# Side-chain substitutions in a minibinder against a Flavobacterium PLAT domain-containing protein

The starting design was a 79-residue minibinder, modelled with its second β-strand paired against a strand of the target, a PLAT domain-containing protein from Flavobacterium.

Target sequence: MRKYLIILFVIVFTESFSQINKEKVVIIFDSSKDCFKDGIFAIDNQTFVYNKKKKKKEEKFELIKDDVCTIEDLNSMVAKKTKTKREKKPEFYYSEFFNISIYIRDKENFGQLYPVERVWLVEKLIKD

Starting binder sequence: NSSSSGGYREFILRVDFEDEDGGRFKILFLLRFPPNASDERIEEVVAETADESREFAEENDVRIIGMSVSTYEDFLESQ

Here is the predicted structure of the unmutated complex.
Amino acid sequence: MRKYLIILFVIVFTESFSQINKEKVVIIFDSSKDCFKDGIFAIDNQTFVYNKKKKKKEEKFELIKDDVCTIEDLNSMVAKKTKTKREKKPEFYYSEFFNISIYIRDKENFGQLYPVERVWLVEKLIKD
Amino acid sequence: NSSSSGGYREFILRVDFEDEDGGRFKILFLLRFPPNASDERIEEVVAETADESREFAEENDVRIIGMSVSTYEDFLESQ
């Protein structure tokens, strides 16, 4: 009965939600405290999903320092951009205002830039 | 436990939300089933989780604008 219901729920028009002129921001991955596993980043108690479809090139040799932000910086920037909003949760607006990438240094002067999307992750272990 | 490690059947239910102000966020439900779970059981849990998402939306004055299910493996490849 419901097998194709699972398959048929894909009605989402993802391209209508992209904004080409979004501000580019980069979060530096800190291997001492951040986690990246199976396409999922955990940084400062926030979860981001790697978006492979947006990764166009290898890694950047030089990181543009003006693009580097912390989570606190992102929250502050959202607060300024939503001045007419009653917003209490700035992370709701990350995707509207920013193209977020996470930079992981690979070796010496090279690293990889992972385009990401902010998400909430809920894990359920089903017994029986 | 039917499996000691690595044997789970894993699915992602992705739910996309939008609040009144146009803010958008996503919840990923990572559903891990025993390797011998039936397709019917998996569909049941997915439907229950979708219902929880609808209740969450009503309680928090947000609306669901997208929902999709995939295996975890397919999700990783599509991202």

Binder residues 26 to 32 formed backbone hydrogen bonds along target residues 120 to 126. Binder R32, K26 and E52 made salt bridges to target E123, E117 and K124, respectively, while the binder's second helix lay near target D38 and V49. All structures and binding effects described here, however plausible, were computed rather than measured. Each mutant was built on and compared with the reference, the best design up to that point.

## 1. E43->Y/F75->Y

Binder E43, in the first helix, rested against target I6, and F75, in the second, against target V49. E43->Y/F75->Y was predicted to be neutral for binding. Neither tyrosine held a lasting contact and the binder moved somewhat, suggesting that the original contacts contributed little.

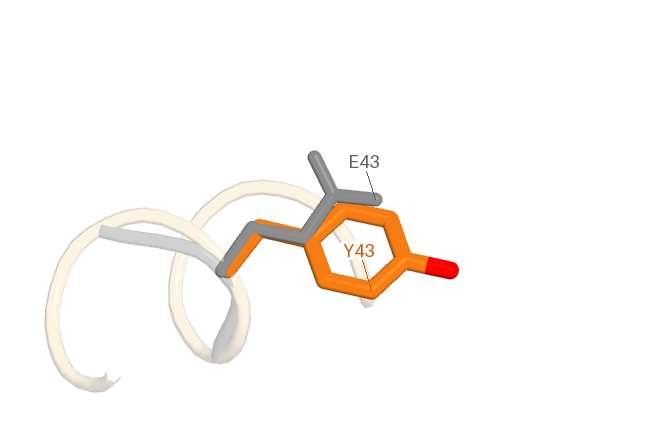
E43->Y, with the old binder overlaid on the new pose and no target residue near enough to draw; close-ups show old side chains in gray, new ones in orange and target residues in blue. In every panel, a dashed line is a polar contact in that particular model; a bond that most other predictions lack is treated as absent in the text.

## 2. F25->Y/Q79->Y

Binder F25, on the pairing strand, lay against target F92; the terminal Q79 touched target V49 and shared a backbone hydrogen bond with target K52. The variant was expected to bind about as strongly as the reference. Both tyrosines kept these contacts, Y25 also reaching target W120 and Y79 hydrogen-bonding to target E117. The additions apparently brought no net benefit.

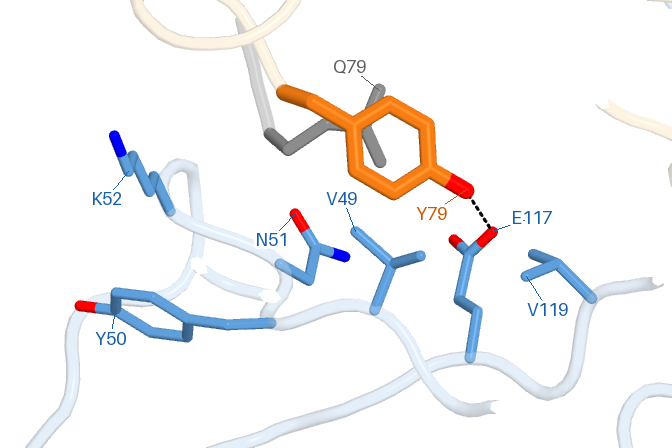
Q79->Y with target V49, K52 and E117.

## 3. L28->F/L30->F/E43->D

On the pairing strand, L28 contacted target V119 and L30 target E123; helical E43 touched target I6. Carrying these mutations, the modelled complex appeared less stable than the reference. D43 lost its contact, and the binder adopted a different pose in which the F30 backbone paired with target W120 and V122 instead of V122 and K124. The bulky rings may have pushed the strand out of register.

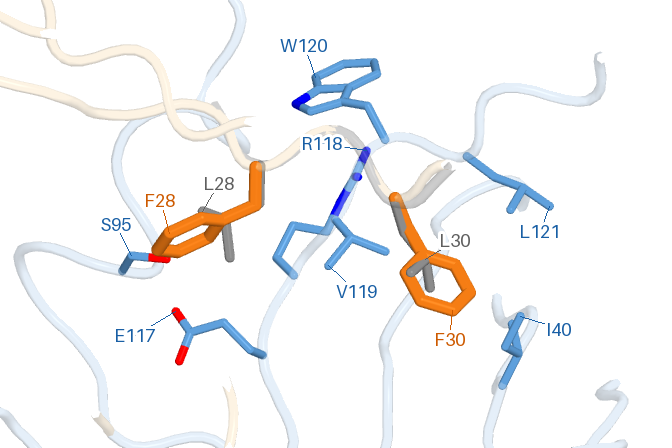
L30->F and L28->F near target I40, V119, W120 and L121, with the old binder overlaid on the new pose.

## 4. R14->N/D21->Q/D39->Y

Binder R14 (first strand) and D39 (first helix) had no persistent partners, and loop residue D21 only grazed target R86. In silico, the combination looked neither better nor worse. Q21 settled against target T84, N14 and Y39 stayed out of contact, and binder K26 lost its salt bridge to target E117. These positions seemed too peripheral to matter much.

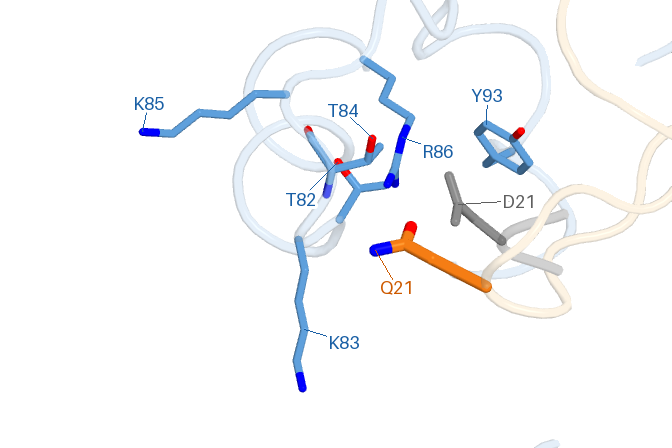
D21->Q with target T84, R86 and Y93.

## 5. E20->Q/R54->T/Q79->M

Binder E20 (loop) and R54 (first helix) did not engage the target, whereas Q79 met target V49 and K52. Following the mutations, predicted binding was essentially unchanged. Only M79 made contact, retaining V49 but not the backbone bond to K52, which was therefore probably dispensable.

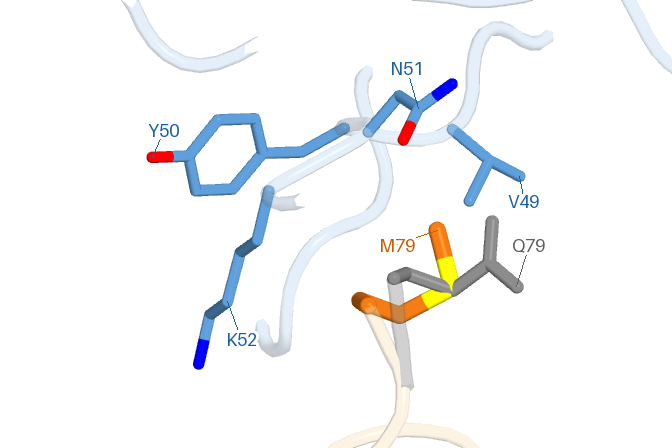
Q79->M with target V49 and K52.

## 6. L28->F/L30->I/E52->K

Binder L28 and L30 flanked the strand pairing at target V119 and E123, and E52, in the first helix, formed a salt bridge with target K124. The model predicted impaired binding. The register held and I30 additionally reached target L121, but K52 of the binder had no partner. Replacing an attractive charge with a like one was a plausible cause, although the strand mutations could also have contributed.

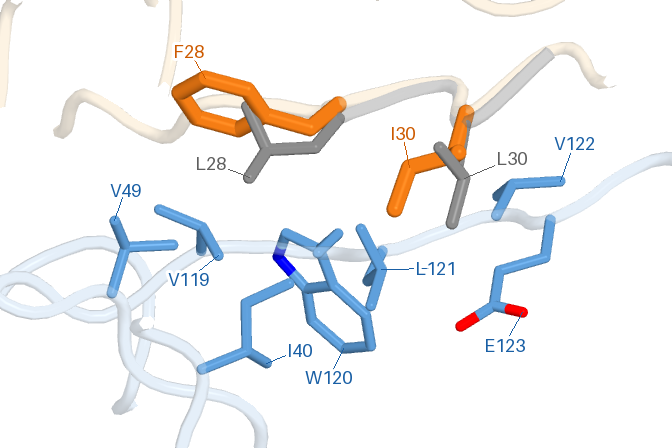
L28->F and L30->I with target V119, L121 and E123.

## 7. K26->R/S68->V/Y72->L

Binder K26 touched target V119 and formed a salt bridge with E117. S68, in the third strand, had no partner, and Y72, in the second helix, brushed target D38 and I40. The set was predicted to be neutral for binding. Despite some movement of the binder, R26 preserved the salt bridge, as its charge would allow; V68 and L72 made no regular contact.

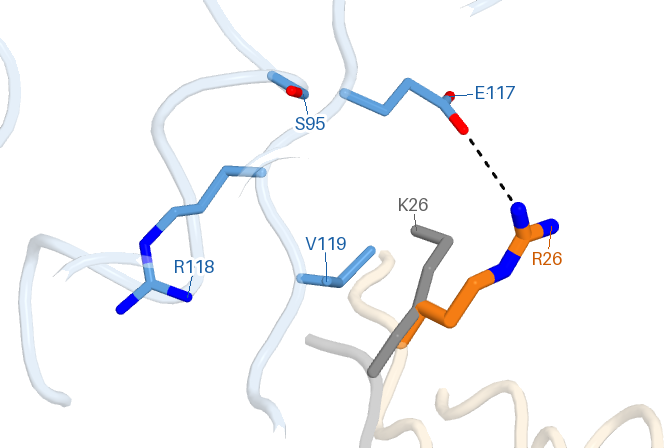
K26->R with target E117 and V119.

## 8. K26->R/E77->D

Here the mutation of K26, the partner of target E117 and V119, accompanied one at E77, a second-helix residue marginally touching target K52. This variant was predicted to bind more strongly and became the reference. R26 kept V119 and its backbone bond to target W120 but lacked the salt bridge, and D77 had no lasting contact. These changes did not explain the gain, and K26->R had already appeared in a neutral mutant.

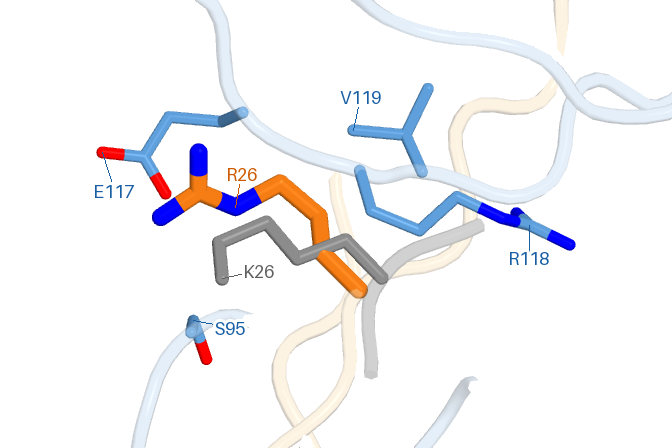
K26->R with target S95, E117 and V119.

## 9. F29->H/L31->N/M67->L

On the pairing strand, F29 covered target V122 and L31 lay along target K124; M67, in the third strand, was outside the interface. The modelled complex appeared less stable than the reference. H29 still met V122, N31 touched target I126 instead, and L67 remained uninvolved. Binder F25 lost a contact with target W120 present in the reference. The polar replacements probably weakened hydrophobic packing beside the paired strands.

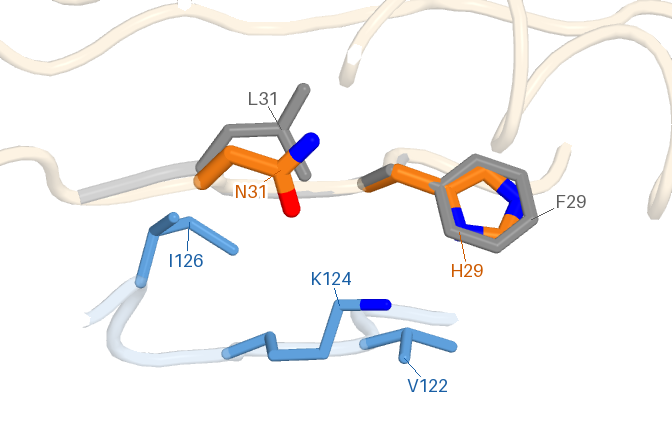
L31->N and F29->H near target V122, K124 and I126, with the old binder overlaid on the new pose.

## 10. L31->N/E40->A

Binder L31 rested on target K124, while E40, in the first helix, had no target partner. Computationally, the pair looked like a step down. N31 only skimmed target K124 and I126, and A40 made no contact. Binder F56 gained target F92, but F25 lost W120. Asparagine seemed a poor substitute for leucine against the lysine's aliphatic stem.

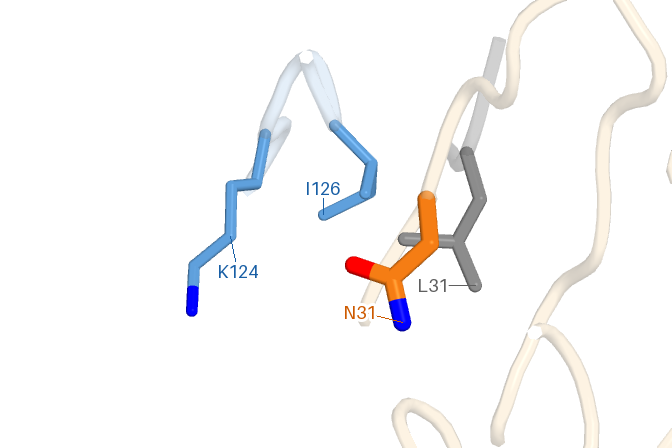
L31->N with target K124 and I126.

## 11. F29->H/Y72->F

In the reference, binder F29 contacted target V122 and Y72 contacted target I40. Following the mutations, predicted binding was severely impaired. Both contacts survived, but the binder moved, R26 lost target V119 and its backbone bond to W120, and F25 also left W120. New salt bridges from binder D19 and D77 to target R86 and K52 evidently did not compensate for the frayed pairing. Histidine was the likelier cause, although the lost tyrosine hydroxyl could not be excluded.

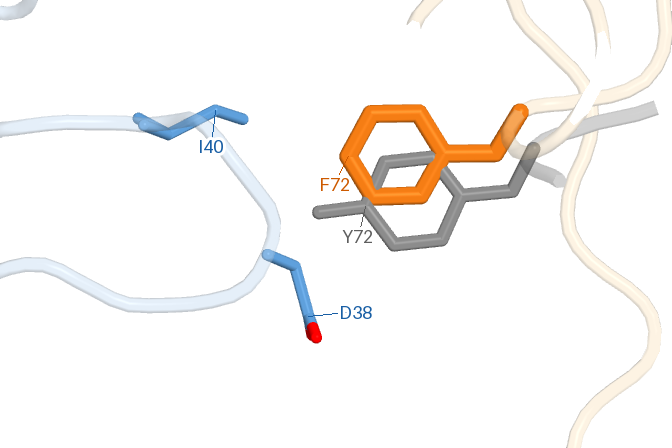
Y72->F with target D38 and I40.

## 12. F25->W/R32->E

Binder F25 lay against target F92 and W120. At the strand's other end, R32 formed a salt bridge with target E123 and rested on L125. The model predicted weaker binding. W25 retained only F92, and E32 placed a negative charge beside E123. Repulsion there probably outweighed a new salt bridge between binder D77 and target K52.

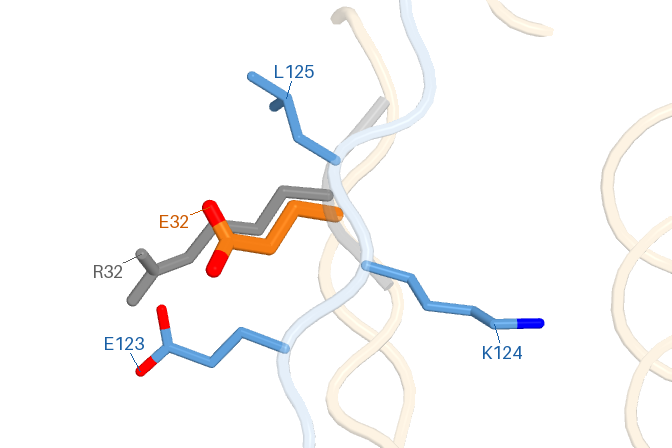
R32->E with target E123, K124 and L125.

## 13. F29->W/R32->I/S78->W

Binder F29 covered target V122, R32 paired with target E123, and S78, in the second helix, hydrogen-bonded through its backbone to target K53. The combination was predicted to be unfavorable for binding. W29 extended to target K124, but W78 scarcely reached K53, and binder Y8 and F25 lost target L125 and W120. I32 kept its backbone bonds and L125 contact, so its missing charge was one likely liability.

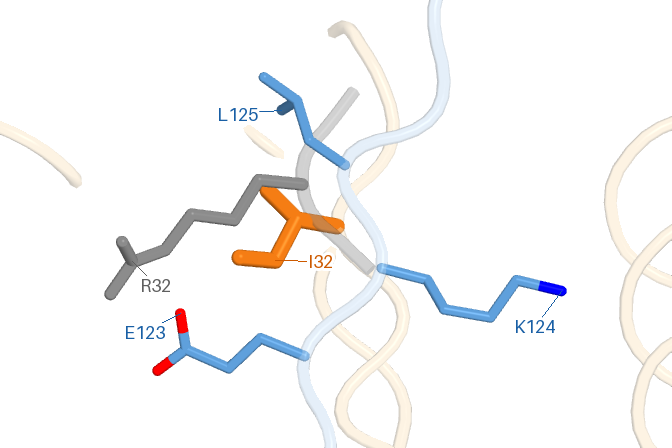
R32->I with target E123, K124 and L125.

## 14. R32->T/A37->V/S78->Q

Binder R32 and S78 engaged target E123 and K53, respectively; loop residue A37 had no partner. The variant was predicted to bind less strongly. T32 preserved the backbone pairing without the salt bridge, while V37 and Q78 only grazed target D128 and K53. The binder moved, gaining contacts around target R86, Y93 and E96, but Y8 and F25 again lost their L125 and W120 contacts. The result was consistent with a need for positive charge opposite E123.

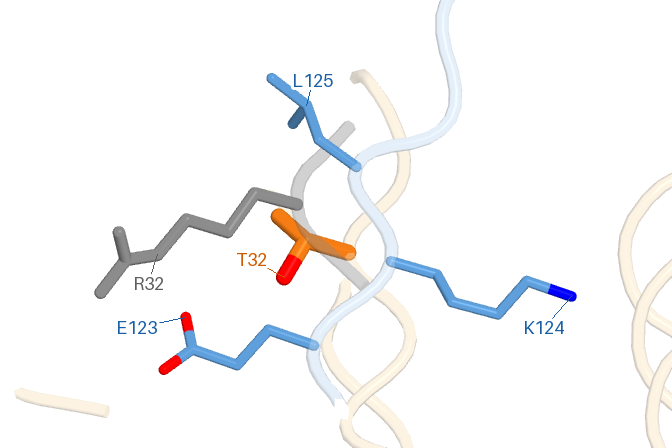
R32->T with target E123, K124 and L125.

## 15. G23->V/R32->K/E73->R

Binder G23, early in the pairing strand, lay just within reach of target F92 and Y93. R32 paired with target E123, and E73, in the second helix, had no partner. The modelled complex appeared more stable, and this mutant became the reference. V23 nestled against both aromatic rings, K32 maintained the salt bridge, and R73 stayed out of contact. Binder D19 also gained a salt bridge to target K88. Adding nonpolar surface where glycine offered none plausibly helped, though no mutant isolated this change.

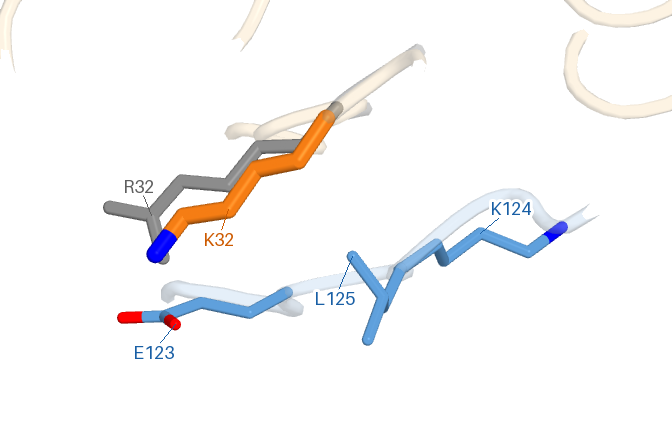
R32->K with target E123, K124 and L125.

## 16. G7->L/R24->P/F29->H

Loop residue G7 had no target contact; on the pairing strand, R24 brushed target F92 and F29 covered target V122. In silico, the mutant looked like a poorer binder. L7 found no partner, P24 skimmed target F92 and S95, and H29 kept V122. Binder E20 gained a salt bridge to target K88, but V23 lost F92. Proline may have distorted the strand, compounding the polarity of histidine.

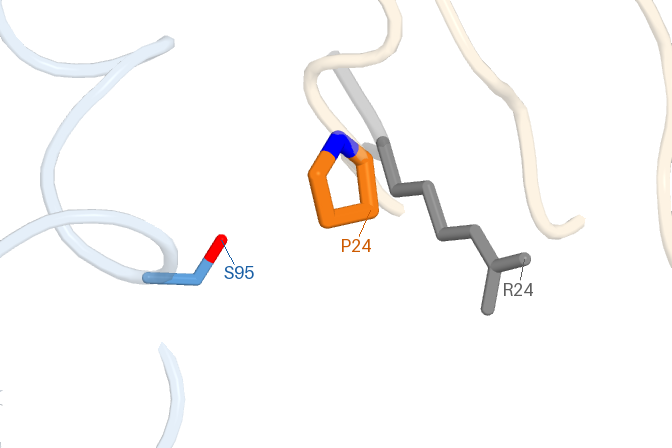
R24->P with target S95.

## 17. L28->N/F33->Y/P34->K

Binder L28 touched target V119 and bonded through its backbone to W120 and V122. F33 rested on target I126, which P34 lightly touched. Following the mutations, predicted binding fell sharply. In the displaced pose, N28 hydrogen-bonded to the target R118 backbone and lost the V122 bond, Y33 moved to target L125, and K34 grazed target D128. Binder V23 and F25 lost target F92 and W120. Disrupted strand pairing was the likely explanation.

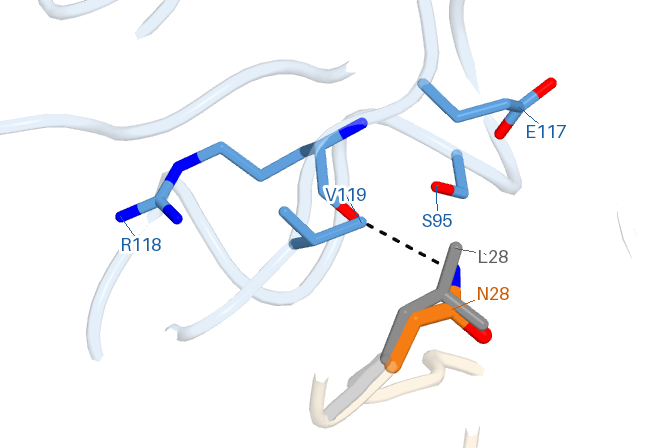
L28->N near target E117, R118 and V119, with the old binder overlaid on the new pose.

## 18. F25->L/R26->K/L30->H

Along the pairing strand, F25 contacted target F92 and W120, R26 target V119, and L30 target E123. The model predicted impaired binding. L25 kept both partners, K26 restored the salt bridge to target E117, and H30 hydrogen-bonded to E123. However, binder K32 lost its salt bridge to E123 and V23 lost target F92. Histidine may have competed with the lysine for the same carboxylate.

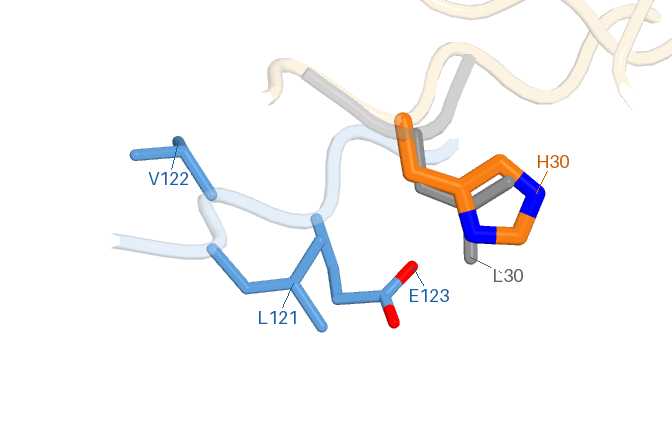
L30->H with target L121, V122 and E123.

## 19. F29->H/L30->F/F33->E

Strand residues F29, L30 and F33 lay against target V122, E123 and I126, respectively. Their joint mutation was predicted to be highly unfavorable for binding. H29 kept V122, but E33 hardly reached I126, and F30 again paired two residues out of register. Binder Y8 and D19 lost target L125 and K88. Combining a bulky ring with the loss of hydrophobic anchors probably let the strand slip.

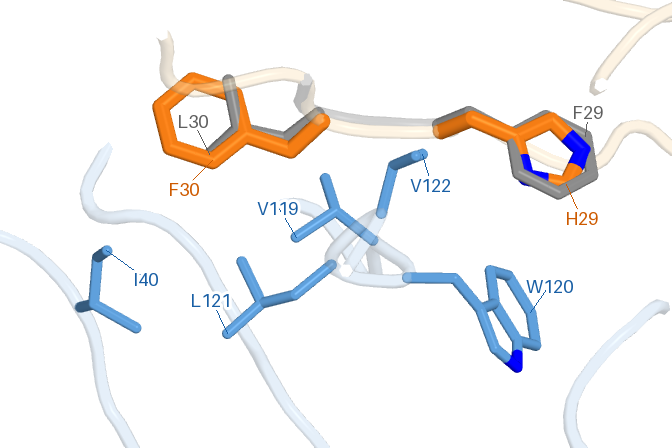
L30->F and F29->H near target I40, V119, L121 and V122, with the old binder overlaid on the new pose.

## The final design and the preferences of the target

The best design was mutant 15, which carried G23->V/K26->R/R32->K/E73->R/E77->D. It was predicted to bind far better than the starting design, and its interface was modelled with confidence.

Final binder sequence: NSSSSGGYREFILRVDFEDEDGVRFRILFLLKFPPNASDERIEEVVAETADESREFAEENDVRIIGMSVSTYRDFLDSQ

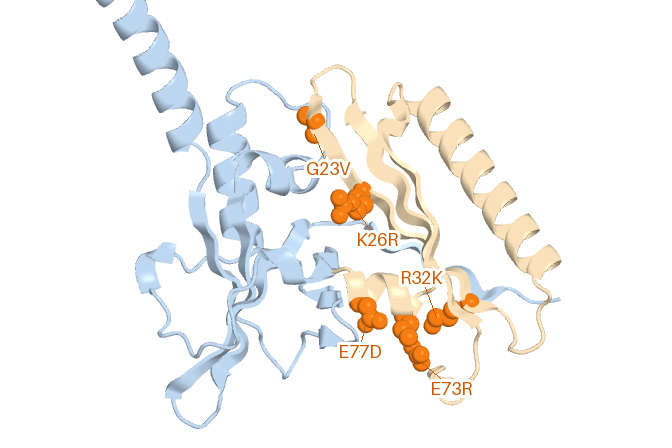
The final complex, with the target in pale blue, the binder in pale orange and side chains that differ from the start as orange spheres.

The predictions favored a binder strand held in register along target W120 to I126, with leucine at binder positions 28, 30 and 31 and phenylalanine at 29 and 33. Near the strand's beginning, they favored nonpolar side chains, V23 and F25, against the target's aromatic F92, Y93 and W120. The preferred charges were lysine or arginine at binder position 32, opposite target E123, and glutamate at 52, opposite target K124. The salt bridge to target E117 appeared optional, and binder position 79 tolerated varied side chains.

Because mutations always came in groups, these assignments remained inferences. The patterns to avoid, according to the predictions, were polar replacements for the strand's hydrophobic residues, phenylalanine at 28 or 30, proline within the strand, and a neutral or acidic residue facing target E123 from position 32. Extra peripheral contacts did not make up for a disturbed strand pairing.